Client: What surface of the target does this binder cover?

Consultant: It covers a patch of helices and neighboring loops on an SLH domain-containing protein from Oscillatoriales. The structures and binding outcomes discussed here are all predictions, with no measured affinities behind them.

Client: The target sequence is: MNIISGFPDGTFKPDQGLTRAQYAALLAKAFELAPRRDATNFKDVAADFWAKVAIEKANRGGFLAGYPDITFRPNQNLTRAQAVVSLVNGLQLGGGNPNSLSVYSDRALIPSFATAQVATATERKMVVNYPARDRFSPARDITRGEISALIYQTLVATNRTQPINSPYIV

The starting minibinder is: DEIEELLRLIAIAAVAMAKQDPNSKNYRKYEMVMRKLIGVLFDPDAAGGGDDDDDDDDDDDESKPSLEELQKAFKDLFKD

Predicted starting complex, target first:
Amino acid sequence: MNIISGFPDGTFKPDQGLTRAQYAALLAKAFELAPRRDATNFKDVAADFWAKVAIEKANRGGFLAGYPDITFRPNQNLTRAQAVVSLVNGLQLGGGNPNSLSVYSDRALIPSFATAQVATATERKMVVNYPARDRFSPARDITRGEISALIYQTLVATNRTQPINSPYIV
Amino acid sequence: DEIEELLRLIAIAAVAMAKQDPNSKNYRKYEMVMRKLIGVLFDPDAAGGGDDDDDDDDDDDESKPSLEELQKAFKDLFKD
């Protein structure tokens, strides 16, 4: 029987992007964001901003940094490269061999700040690319479906949960 | 835990959608379930880690499904 069919209205689309603030809130749900340093007091994050606490936790935990002008840019969309760098740095994962990037036909587009982290994430089976396994798409805004898959694979890579089978896990 | 399960279901459904023709009935089925899962995961009221007094559930959140309902809907996607 179709108990739930026909219910979906008012829900978020899986191909919609997410802001840096929304990502910080998701991190706070998914991880223990233990502080590793003092939080930056960002010029563009007011004391009553809805994600203030999550942003502070993500920043203190090393998952999200601000920009050189001391802004966080909470309403800017998160890119795929930024998401991977955030998880690899926040969890202090290491050991990525740059040769791992050879699986990506678009590896030349990966910015220099992200190459080590994307290599690490690739070797640890964190990256989920669909529909094309070999397209990392570093500058594209990450979608809500994609960030959920990336975080789940991060939990797998850190032995927090069970793996899934998929041809799109690179 | 509830967050891990939501992430797992979303990851599996997203990959399954990538195999579907975007104009197909199956794609729409996956998309409908994915929208509900994502809606629960990205709920800005996730700060409910305080007191568990969610006062929106009687107003406009009548369509908000439980995790158990989402798990059942997800299971039905893979029947056939």

How do they meet?

Consultant: Binder helix 1 runs from target K29 and A30, past S148 and Y152, to Y130 and Y168. Binder helix 2 lies against the target's F12–P14 loop, L26 and R144.

Client: Take E4→A, M34→I, I38→V and L41→F together. Binder E4 touches target L155, M34 touches P14, I38 meets F12, P14 and R144, and L41 meets L26 and K29. Any predicted binding benefit?

Consultant: None. It's a large liability, and no reliable complex emerges. This mutant alone can't show which mutation is responsible.

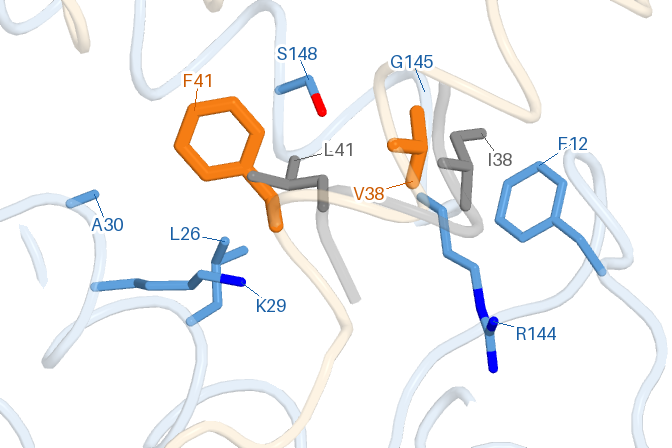
I38→V and L41→F near target F12, L26, K29 and R144, with old side chains gray, new ones orange and target residues blue. Only one of the repeated predictions is pictured each time, with dashes for its possible hydrogen bonds; the text counts only contacts that most of the models share.

Client: L70, in binder helix 3, has no consistent target contact. Is L70→F predicted to bind more strongly than the starting design, or more weakly?

Consultant: Far more weakly, with no dependable binding arrangement. The contacts don't explain it, though the bulkier ring may disturb the binder's own fold.

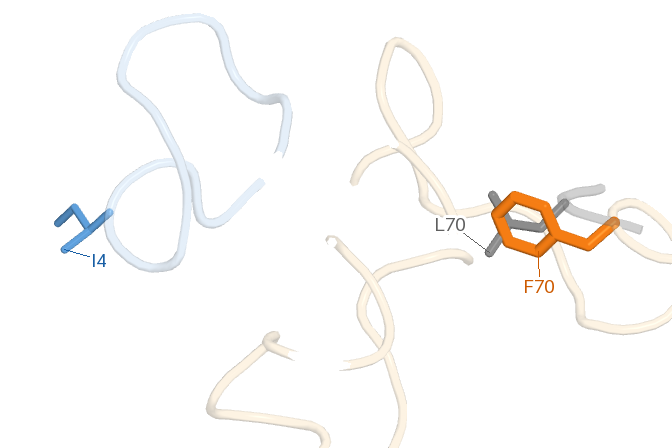
L70→F, with target I4.

Client: Binder I10, in helix 1, rests against target S148. Does I10→M leave predicted affinity intact?

Consultant: No, it drops. Methionine still touches S148, and binder E4 gains a salt bridge to target R160 while F42 reaches I147. But binder A14 loses target Y130, so the longer side chain may change how the helix sits.

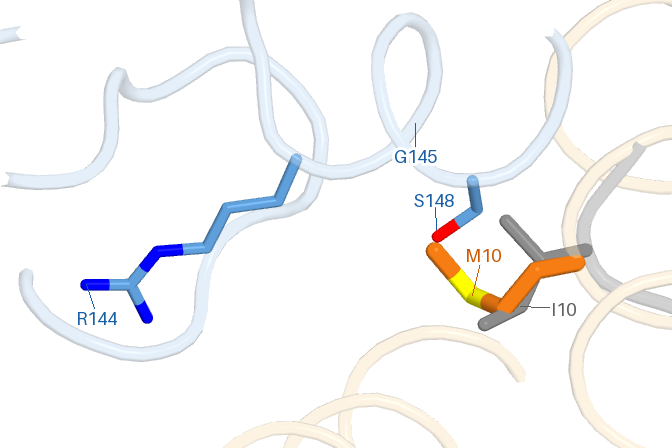
I10→M, with target R144, G145 and S148.

Client: Further along, binder A18 touches target Y130. Does the model show any benefit from A18→T?

Consultant: None. It's a liability. Threonine touches both Y130 and Y168, but the binder shifts: A11 trades target A149 for Y152, A14 loses Y130, and V15 loses Y168. The branched side chain probably needs more room than these tyrosines leave.

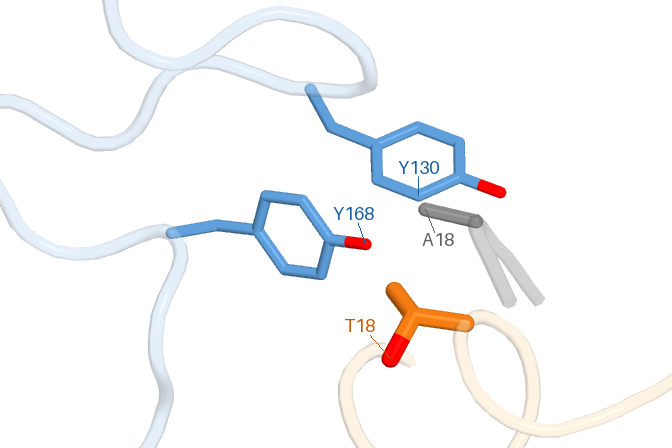
A18→T, with target Y130 and Y168.

Client: What about M34→I alone, where helix 2 meets target P14? A stronger predicted binder, or a weaker one?

Consultant: A much weaker one, with no credible complex. Flexible methionine can presumably fit around the proline ring, whereas isoleucine branches close to the backbone. This mutation could by itself account for the earlier combination's result.

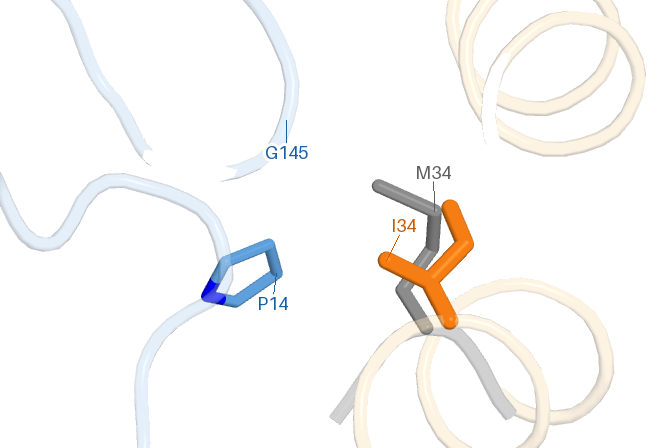
M34→I, with target P14 and G145.

Client: Binder V15, in helix 1, leans on target Y168. Is modelled affinity intact after V15→A?

Consultant: It actually increases, making this the best design so far. Alanine keeps the Y168 contact. It favors a helix more than valine does, and may also sit more comfortably against the ring.

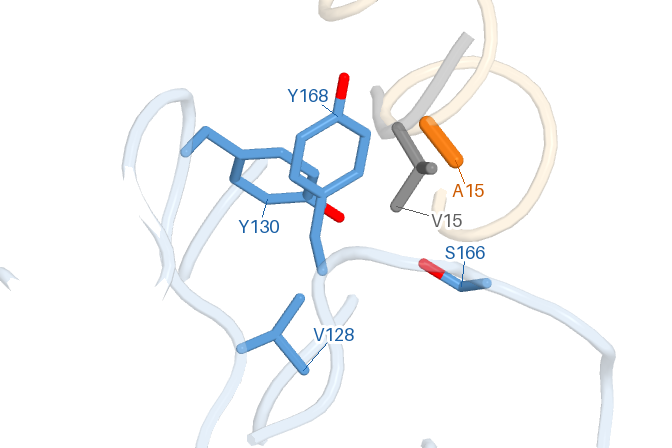
V15→A, with target V128, Y130, S166 and Y168.

Client: Next door, binder A14 touches target Y130. Any predicted benefit from adding A14→M?

Consultant: Yes, and it carries forward along with A15. Methionine keeps Y130 and extends to target G145 and E146. Glycine has no side chain, so the methionine likely fills space that alanine leaves empty.

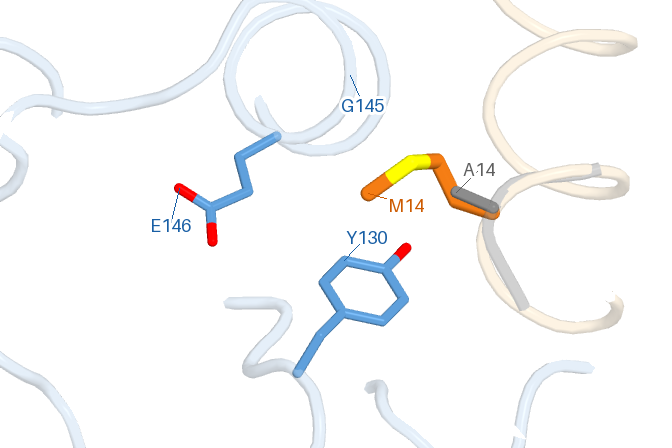
A14→M, with target Y130, G145 and E146.

Client: Now E4→T, N23→G, M32→A and F42→M. At this stage binder E4 forms a salt bridge with target R160, and F42 touches L18, L26 and R144. N23, in a loop, and M32, in helix 2, make no lasting target contact. Stronger or weaker than the best design so far?

Consultant: Stronger, by prediction, so all four are kept. T4 touches target T161, M42 retains L18 and R144, and G23 and A32 stay off the target. Binder M17 picks up P14, while A18 loses a backbone hydrogen bond to Y168. No single mutation can be credited, but the salt bridge appears dispensable.

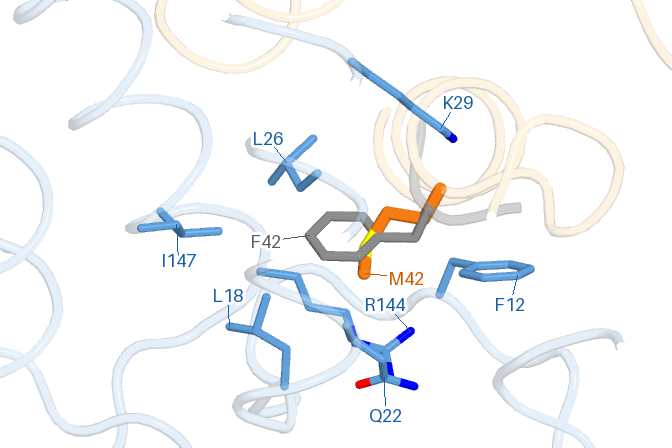
F42→M, with target F12, L18, L26 and R144.

Client: Binder V40, in helix 2, only grazes target K29. Does V40→Y preserve the computed affinity?

Consultant: Yes, it's essentially intact. Tyrosine finds no steady partner on the target, so its ring probably adds nothing to the interface. V40 stays.

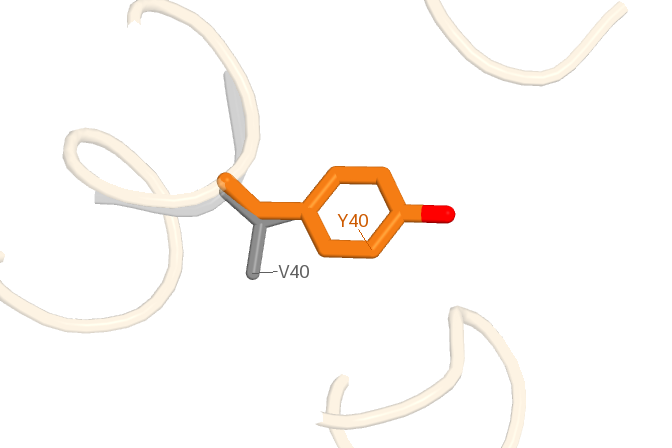
V40→Y, with no target residue close enough to be drawn.

Client: Binder D45, in the loop after helix 2, has no regular target contact. Any expected benefit from D45→I?

Consultant: None. It's a liability, even though isoleucine reaches target Q22, A25, L26, K29 and W50. The binder shifts and gains contacts along helix 1, but its E31 loses P14 and its R35 loses K13. Engaging the new patch may pull helix 2 off that target loop.

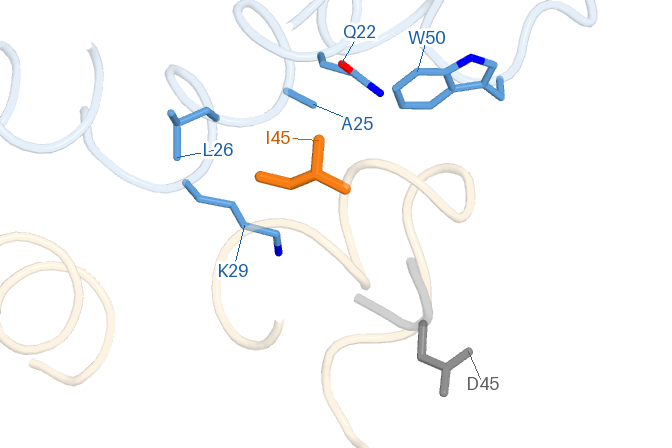
D45→I, with the old binder laid onto the new pose, beside target Q22, A25, L26, K29 and W50.

Client: Consider R8→Q, I10→S, K19→F and V40→A. Binder R8 touches target Y152, I10 touches S148, K19 touches P167, and V40 brushes K29. Is the prediction stronger or weaker binding?

Consultant: Far weaker, with no trustworthy placement on the target. Serine removes nonpolar bulk facing S148, which is a plausible cost, but the mutations can't be separated.

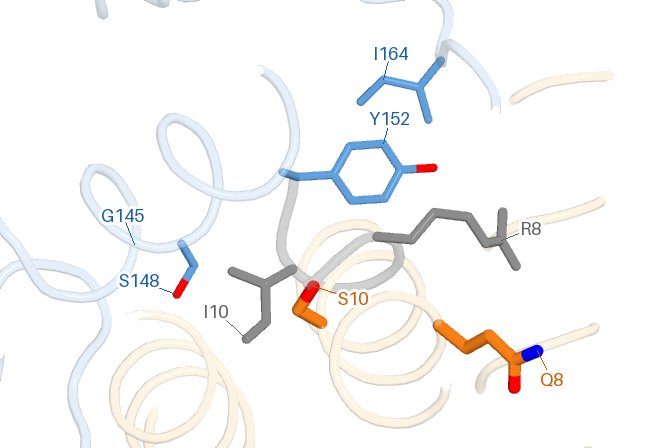
R8→Q and I10→S, with the mutant laid onto the earlier design's pose, beside target G145, S148, Y152 and I164.

Client: And I3→L, A11→I, E31→Y and L41→K? Binder I3 touches target K29 and A30, and A11 touches A149. E31 lies on P14 near the like-charged D15, while L41 touches L26 and makes a backbone hydrogen bond to K29. Does predicted affinity hold?

Consultant: No, it falls sharply, and the model settles on no convincing complex. Isoleucine may crowd A149, and lysine would put a positive charge near L26 and K29, though neither is tested alone.

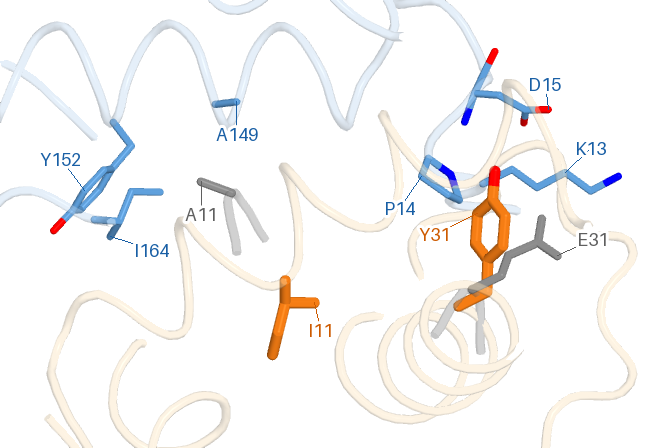
A11→I and E31→Y, with the mutant laid onto the earlier design's pose, beside target P14, D15, A149 and Y152.

Client: Next, M14→F, M17→L, A18→G and D45→Q. Binder M14 touches target Y130, G145 and E146, M17 touches P14, A18 meets Y130 and Y168, and D45 has no steady partner. Any computed benefit?

Consultant: None. The set is a liability. F14 keeps the same partners and Q45 stays off the target, but L17 loses P14 and only skims Y130. G18 makes a backbone hydrogen bond to Y168 in place of the packing against the tyrosines. Lost packing or glycine's flexibility could be responsible.

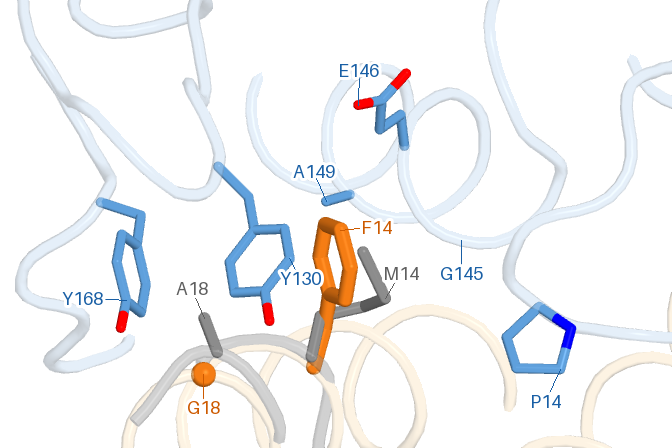
M14→F and A18→G, with target Y130, G145, E146 and Y168.

Client: Take T4→I, L7→W, M14→S and G39→F. Binder T4 touches target T161, L7 meets S148, I151 and Y152, M14 spans Y130, G145 and E146, and G39 lightly contacts F12. Stronger or weaker in the model?

Consultant: Much weaker, with no reliable docking. Tryptophan and phenylalanine may overfill their sites, and serine gives up the reach of M14, but the individual effects are unknown.

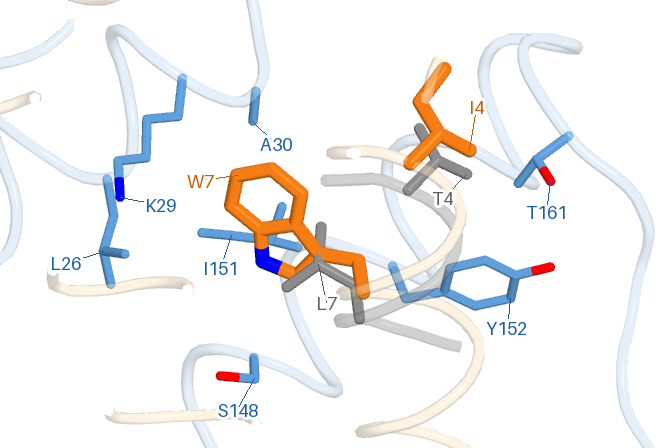
L7→W and T4→I, with target L26, S148, I151, Y152 and T161.

Client: Binder E31 touches target P14 and sits near negatively charged D15. Does E31→R leave predicted affinity intact?

Consultant: Yes. Arginine keeps the P14 contact, hydrogen bonds to its backbone and removes the like-charge pairing, yet brings no clear gain. Perhaps water screens the charges here. E31 stays.

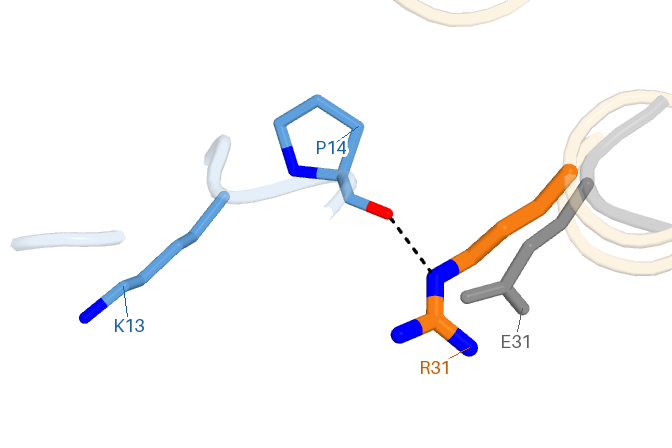
E31→R, with target K13 and P14.

Client: Binder I3, at the start of helix 1, touches target K29 and A30. Any predicted benefit from I3→T?

Consultant: No benefit, no harm. Threonine keeps both contacts, suggesting this spot accepts a smaller, more polar side chain. I3 is retained.

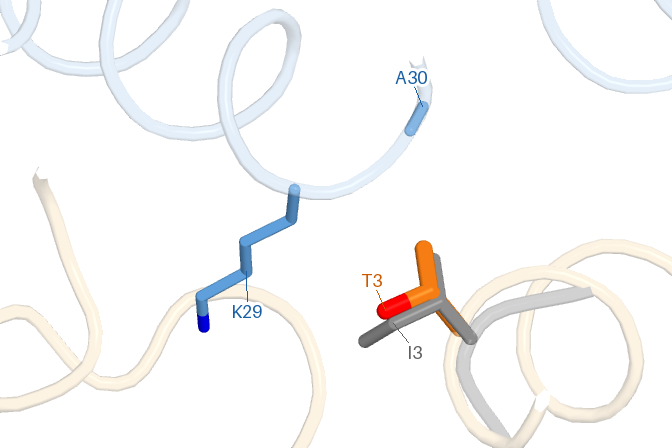
I3→T, with target K29 and A30.

Client: Which design is best overall?

Consultant: The one carrying E4→T, A14→M, V15→A, N23→G, M32→A and F42→M. It has a confidently modelled interface and is predicted to bind far better than the start. Its sequence is: DEITELLRLIAIAMAAMAKQDPGSKNYRKYEAVMRKLIGVLMDPDAAGGGDDDDDDDDDDDESKPSLEELQKAFKDLFKD

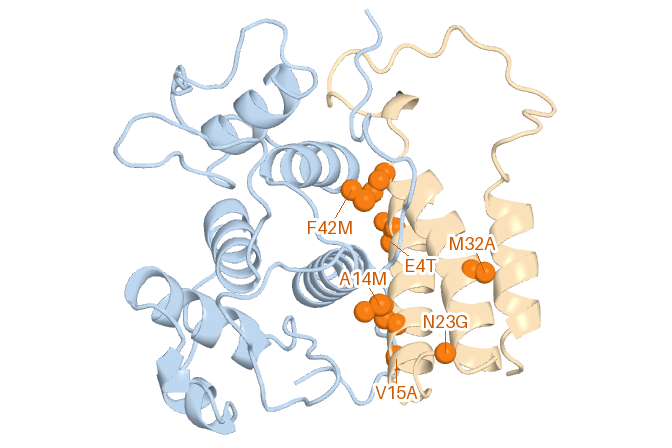
The whole final complex, with the target pale blue, the binder pale orange and side chains that differ from the start as orange spheres.

Client: So what does this target want from a binder?

Consultant: The predictions favor closely fitted, mostly nonpolar side chains. On binder helix 1, that means methionine at 14 reaching target Y130, G145 and E146, alanines at 15 and 18 against Y168 and Y130, and isoleucine over methionine at 10 against S148. Binder L7 and A11 also line that target helix, though they are changed only in combinations.

On helix 2, the predictions favor methionine at 34 against target P14. Binder I38, L41 and M42 cover F12, L18, L26 and R144, and backbone hydrogen bonds hold K29. Positions 3, 31 and 40 tolerate the substitutions tried.

They argue against side chains that branch near the backbone at binder positions 15, 18 and 34, and against phenylalanine at 70. They also discourage extra contacts, like those from isoleucine at 45, that come at the cost of shifting the binder.